Researcher: The surface this binder covers is mostly helix and loop, with many charged side chains and small nonpolar patches between them. It belongs to a RidA/YER057c/UK114 family protein from Pseudomonadota, and the 86-residue minibinder lays two helices across it.

The target sequence is: MKHIDNNGRRSRAVVANGAVYLGGQVANDWDGDITAQTRETLARIDAVLKEAGSSRNKLVQATIWLKTMDDYDAMNAVWDAWIDKERAPARMCGVTEMADERIRIEIIGIATC

The starting binder is: HMTLPEARAEFENLKRQFERRAELLELAFARWNAVKAAVRQGQDTPEAQQEIEALEARMDELADQIVVLDAQLRAMSRLIHELENA

Here is the predicted structure of the unmutated complex.
């Protein structure tokens, strides 16, 4: 079992049994609009998946939390460009209260490796 | 030792670098998808396979760069938070 970026409270990802379990991913810059925050979040997912020996085309499940459904279409525009359309993951999108009011999106997921 | 204005300036510098690599990664991915689609439609040539391999290597290199920049941004965010609350 491998822990990526473990800070004692949580790991950014855990690798176990041929799978990568992503913790919630958010942007580093919370002052961006939904498009910017989604792009950064997905790029950060690329980074942690790479470190785990995986990649975006091995993503099998994604949960997308939005601050508001007003952001749904703009988020999907970024997501649709990012995803490997032949291997789209099982996906859920819902609304939740975020850890900080500026955070517009948080993504958790599972990938194979 | 770094002042708050210096830390904020470095954060913006790292953010620009991160955004550039993410943009390049998305461009490489878009091209990779286009070449893969052409191959599925019967345009499977040695040149297409060579381009796929080159794009995959480029995407891998960009992902490695993004890992480093993301870690630097996280460290700078922690420093800025500490300086703001000192």
């Amino acid at each position: 079992m491998k822990h990526i970026d473990n800070n004692g409270r949580r790991s950014r990802a855990v690798v176990a049994n041929g799978a990568v379990y992503l913790g919630g991913q958010v942007a580093n810059d919370w002052d961006g609009d939904i498009t910017a925050q989604t792009r950064e979040t997905l790029a950060r997912i690329d980074a942690v998946l790479k470190e785990a020996g995986s990649s975006r085309n091995k993503l099998v499940q994604a949960t997308i939390w939005l601050k508001t459904m007003d952001d749904y279409d703009a988020m999907n525009a970024v997501w649709d460009a990012w995803i490997d359309k032949e291997r789209a993951p099982a996906r859920m999108c819902g609304v939740t209260e975020m850890a900080d009011e500026r955070i517009r999106i948080e993504i958790i997921g599972i990938a194979t490796c | 030792h770094m002042t708050l204005p210096e830390a904020r300036a470095e954060f913006e510098n790292l953010k620009r670098q991160f955004e550039r690599r993410a943009e390049l990664l998305e461009l490489a991915f878009a091209r990779w998808n286009a070449v893969k689609a052409a191959v599925r439609q019967g345009q499977d040539t040695p040149e297409a396979q060579q381009e796929i391999e080159a794009l995959e290597a480029r995407m891998d290199e960009l992902a490695d760069q993004i890992v480093v920049l993301d870690a630097q941004l996280r460290a700078m965010s922690r420093l800025i938070h500490e300086l703001e609350n000192a």

Modeller: Every structure and binding outcome here is a computational prediction, and none comes from an assay.

Researcher: What does A71K do? In the binder's second helix, Ala71 has no lasting contact with the target.

Modeller: The mutant is predicted to bind better and becomes the current lead. Lys71 forms a salt bridge with target Glu51, so reaching that acid may help in this setting.

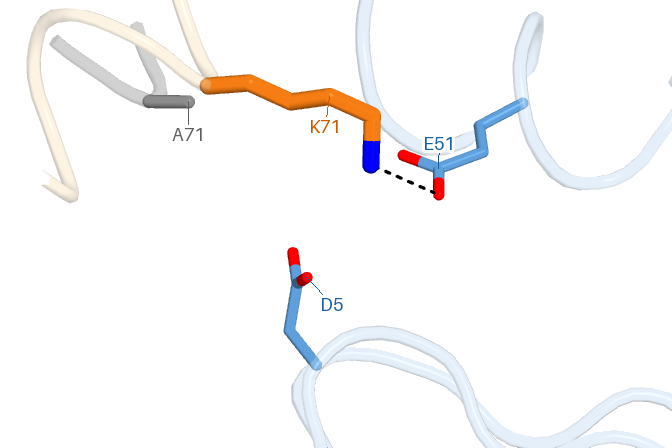
A71K beside target Asp5 and Glu51, with the old side chain gray, the new one orange and target residues blue. The close-ups each come from a single predicted structure, whose polar contacts are dashed; only those that persist from model to model count as bonds in the text.

Researcher: And F18M/E26Q, in the first helix? Binder Phe18 rests on target Ala43 and Arg44, while binder Glu26 pairs with target Arg56 but lies near the like-charged Asp46.

Modeller: It ranks about the same, so the current lead stays. Met18 only grazes target Ala43, and Gln26 hardly reaches target Ala81. Relief from repulsion may offset the lost contacts, though neither change is seen alone.

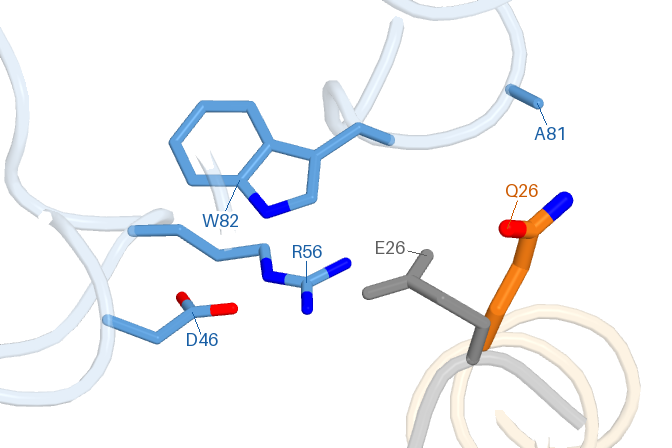
E26Q with target Asp46, Arg56, Ala81 and Trp82.

Researcher: E26W/F29S replaces that same glutamate along with binder Phe29, which lies against target Arg56, Trp82, Ile83 and Asp84. How does it fare?

Modeller: Predicted affinity is far higher, and both changes join the current lead. Trp26 settles against target Arg39, Val78 and Ala81 and hydrogen-bonds to the Val78 backbone. Ser29 hydrogen-bonds to target Arg56, and binder Asn33 to the backbone of target Ala81. Tryptophan offers a broad ring and an NH donor, which plausibly suit this patch, while serine may let the helix sit closer. The credit belongs to the pair.

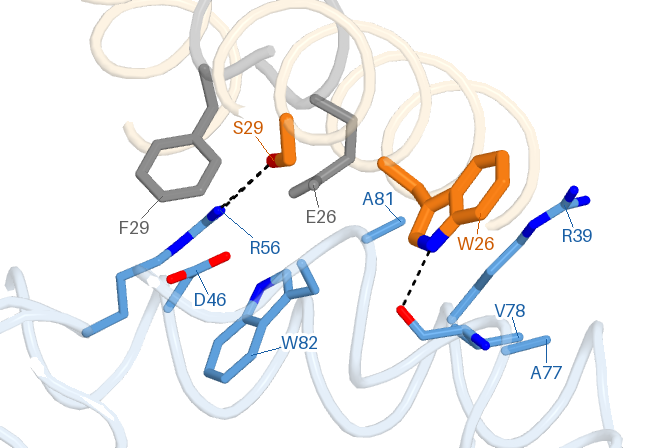
E26W/F29S among target Arg39, Asp46, Arg56, Val78 and Ala81.

Researcher: What about W26K/S29G, exchanging that ring on target Arg39, Val78 and Ala81, and the serine bonded to target Arg56?

Modeller: This mutant is predicted to bind far more weakly and is dropped. Lys26 lies against target Arg39, positive beside positive, and Gly29 scarcely meets target Arg56 and Ala81. Lost packing and hydrogen bonds, repulsion and glycine's flexibility could all contribute.

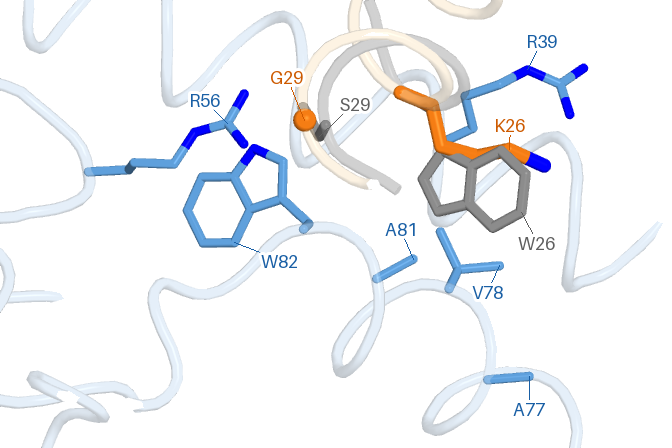
W26K/S29G with target Arg39, Arg56, Val78 and Ala81.

Researcher: And S29F/I66S? Binder Ser29 bonds to target Arg56, and Ile66, in the binder's second helix, covers target Ala43 and Ala47.

Modeller: It ranks far lower, so neither change is kept. Phe29 regains its contacts with target Arg56, Trp82, Ile83 and Asp84, while Ser66 only brushes target Ala47. A small polar residue probably covers the alanines poorly, but the returning phenylalanine may share the blame.

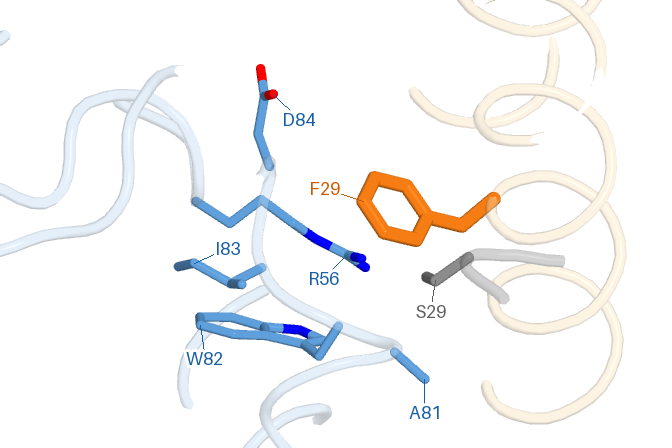
S29F with target Arg56, Trp82, Ile83 and Asp84.

Researcher: How about R16K/D70Q? Binder Arg16 forms a salt bridge with target Asp29, as binder Asp70 does with target Arg12 and Arg44.

Modeller: Predicted affinity is essentially unchanged, and the current lead stands. Lys16 has no steady partner, while Gln70 hydrogen-bonds to target Asn28 and leans on target Arg44. The old bridges may add little, as is common where water competes for charged groups.

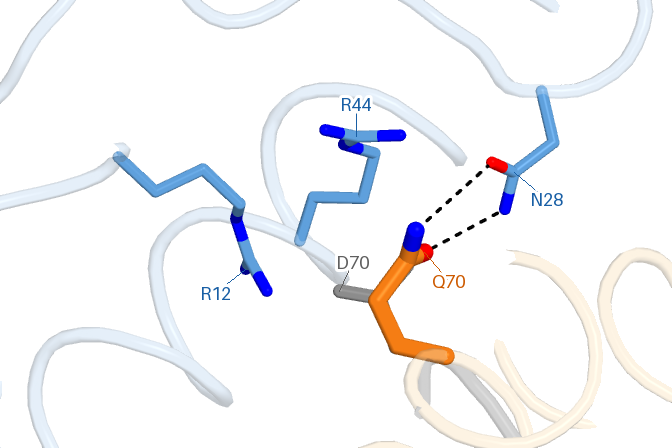
D70Q with target Arg12, Asn28 and Arg44.

Researcher: In the binder's first helix, Glu23 pairs with target Arg39. What happens with E23Y?

Modeller: The mutant ranks level with the current lead and is not adopted. Tyr23 lies against the same arginine, so ring packing may substitute for the charge pair, or neither may matter much.

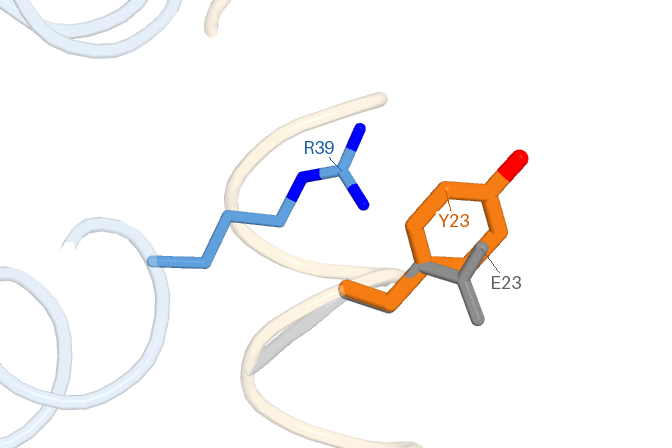
E23Y beside target Arg39.

Researcher: Further along that helix, Asn33 hydrogen-bonds to the backbone of target Ala81 and Ile83 and touches target Lys85. What does N33W do?

Modeller: It is predicted to diminish binding sharply, so Asn33 stays. Trp33 keeps the bond to target Ile83 and presses on Ile83 and Asp84, but the Ala81 bond goes, and binder Trp32 loses contact with target Asp84. A compact amide, able to donate and accept hydrogen bonds, seems to fit this stretch of backbone better than a bulky ring.

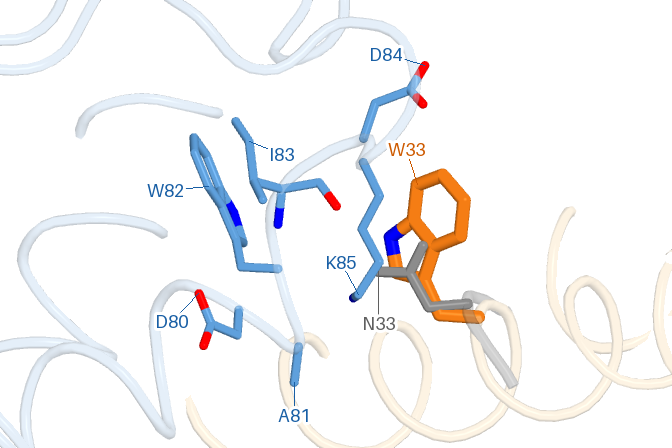
N33W with target Ala81, Ile83, Asp84 and Lys85.

Researcher: And E19Q? Binder Glu19, also in the first helix, sits against target Asp29 and Glu40, which share its charge.

Modeller: It is predicted to bind about as well, leaving the current lead in place. Gln19 only skims target Asp29, Ala36 and Glu40. Removing the charge apparently gains little, or lost packing cancels the gain.

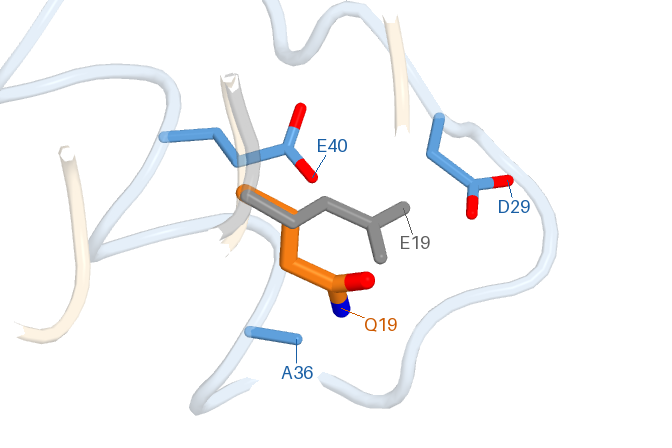
E19Q with target Asp29, Ala36 and Glu40.

Researcher: What about E19G, which removes the side chain from beside those same target acids?

Modeller: That change is predicted to boost binding, and it enters the current lead. Gly19 makes only faint contact with target Glu40, while binder Phe18 gains contact with target Asn28. Since glutamine makes no difference, charge alone is an unlikely explanation. The extra room may let neighbouring residues settle against the target.

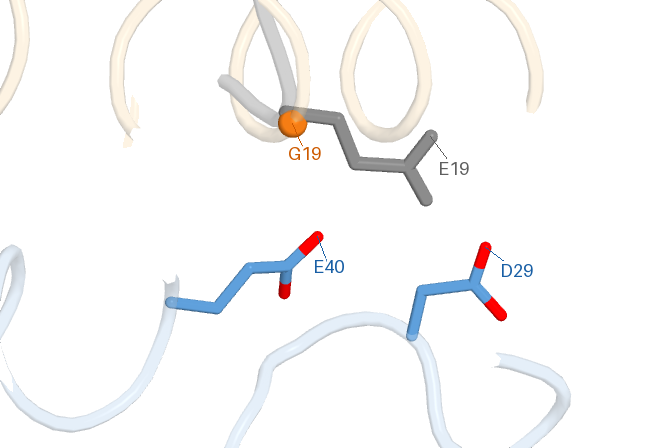
E19G with target Asp29 and Glu40.

Researcher: Binder Asp70 now bridges to target Arg12 and Arg44 and hydrogen-bonds to target Asn28. How does D70P fare?

Modeller: Predicted affinity is lower, and the mutant is set aside. Pro70 retains just a glancing contact with target Arg44. The mutant with glutamine here tolerates losing the salt bridges, so proline's tendency to distort a helix is the likelier cause.

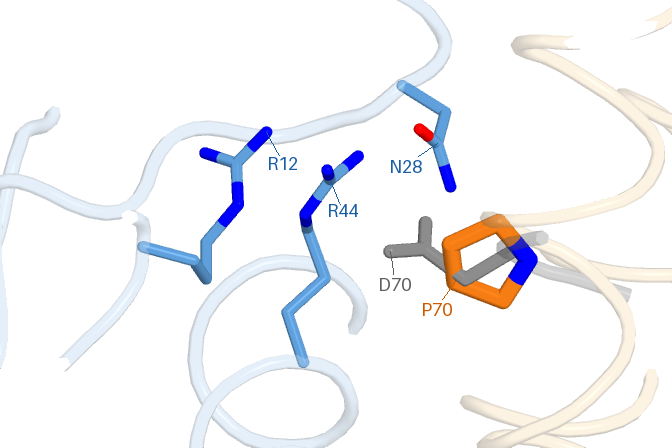
D70P with target Arg12, Asn28 and Arg44.

Researcher: And D64F? In the binder's second helix, Asp64 lies along target Lys50 and pairs with its charge.

Modeller: The ranking hardly moves, so Asp64 stays. Phe64 still rests on the lysine, and contact with its hydrocarbon stem may make up for the salt bridge.

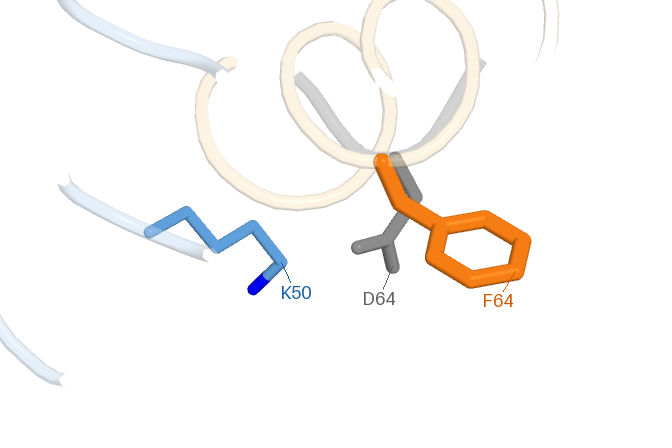
D64F beside target Lys50.

Researcher: What of W26D/L73M? Binder Trp26 covers target Arg39, Val78 and Ala81, and binder Leu73 touches target Asn28.

Modeller: The mutant is predicted to bind worse and is not kept. Asp26 forms a salt bridge with target Arg39 but gives up Val78 and Ala81, backbone bond included. Met73 still touches target Asn28. That points to the missing tryptophan, although the paired changes leave it unproven.

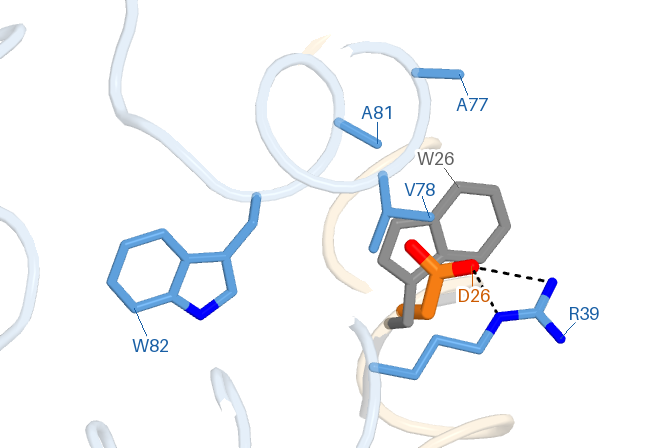
W26D with target Arg39, Val78 and Ala81.

Researcher: In the current lead, Lys71 pairs with target Asp5 and Glu51. What does reverting it with K71A do?

Modeller: Predicted affinity stays about the same, and the current lead keeps its lysine. Ala71 has no stable contact, while binder Arg74 comes to rest on target Arg12. The earlier benefit of lysine may depend on the rest of the design, and the contacts do not clearly explain why.

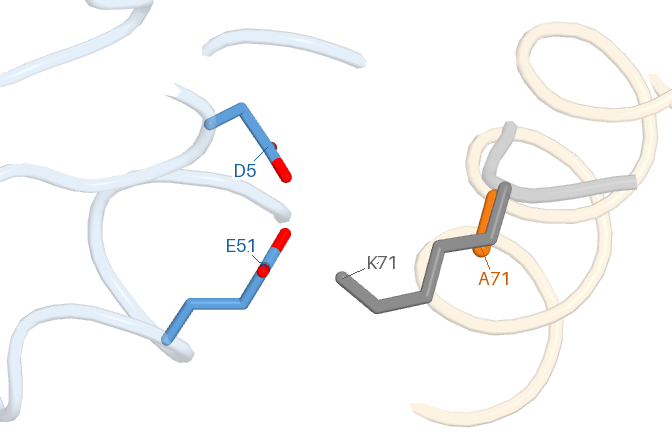
K71A with target Asp5 and Glu51.

Researcher: And D70S/R74N? Binder Asp70 engages target Arg12, Asn28 and Arg44, and binder Arg74 pairs with target Asp5.

Modeller: It ranks alongside the current lead without replacing it. Ser70 has no steady partner, and Asn74 is only just in reach of target Asp5 and Arg12. This polar cluster seems dispensable, which supports helix distortion as the trouble with proline.

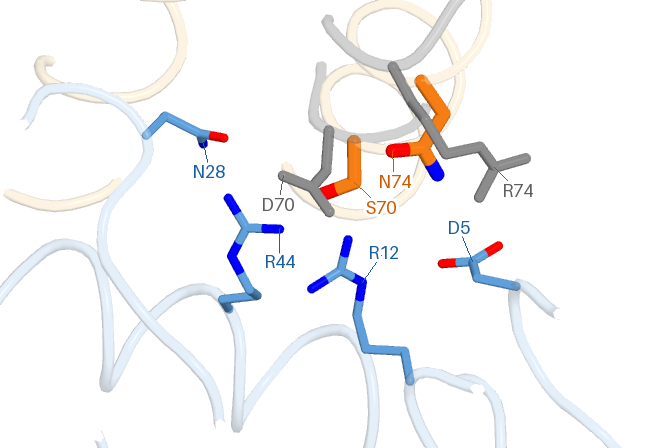
D70S/R74N with target Asp5, Arg12, Asn28 and Arg44.

Researcher: Binder Ile66 now sits on target Ala43. What happens with I66W?

Modeller: The mutant is predicted to bind far worse, so isoleucine stays. Trp66 touches target Glu40 as well as Ala43, but binder Phe18, Val67 and Asp70 lose contacts with target Arg44, Glu51 and Asn28, respectively. The large ring probably crowds a close-fitting spot and shifts both helices.

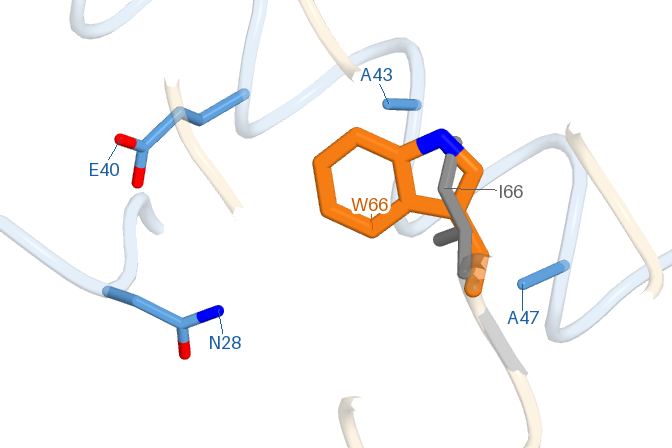
I66W with target Asn28, Glu40, Ala43 and Ala47.

Researcher: What about E23K, reversing the charge of the binder glutamate that pairs with target Arg39?

Modeller: Predicted binding is much the same, and Glu23 is retained. Lys23 puts a positive charge near that arginine at no apparent cost. With tyrosine also tolerated, the position probably contributes little.

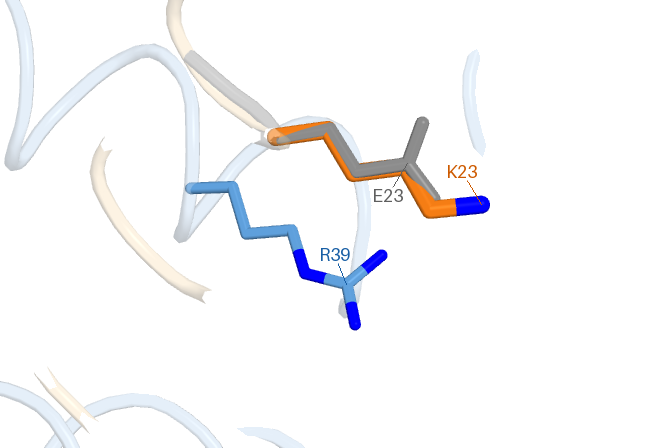
E23K beside target Arg39.

Researcher: Which design is best overall?

Modeller: The current lead, carrying E19G/E26W/F29S/A71K. It is predicted to bind far more tightly than the start, and its interface is modelled with confidence.

Its sequence is: HMTLPEARAEFENLKRQFGRRAELLWLASARWNAVKAAVRQGQDTPEAQQEIEALEARMDELADQIVVLDKQLRAMSRLIHELENA

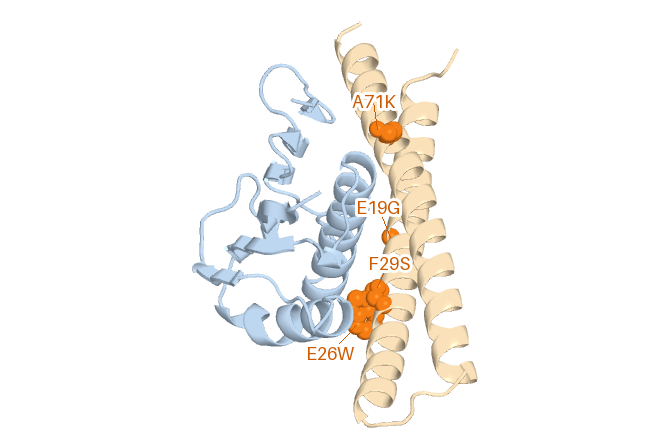
The whole final complex, with the target pale blue, the binder pale orange and side chains that differ from the start as orange spheres.

Researcher: So what does this target want from a binder?

Modeller: On the binder's first helix, the predictions favor tryptophan at 26, against target Arg39, Val78 and Ala81, together with a small polar serine at 29, facing target Arg56. They favor a compact amide at 33, bonding to the target backbone, and glycine at 19, opposite target Asp29 and Glu40. On the second helix, they favor a medium-sized nonpolar residue, isoleucine, at 66 over target Ala43.

The salt bridges from binder positions 16, 23, 64, 70 and 74 appear replaceable, and lysine at 71 helps in the starting design but makes little difference later. The predictions argue against tryptophan at 33 or 66 and proline at 70. On evidence from paired changes only, they also disfavor a charged residue at 26, glycine or phenylalanine at 29, and serine at 66. For all the charge on this surface, they mainly favor side chains of fitting size and hydrogen bonds to the target's backbone.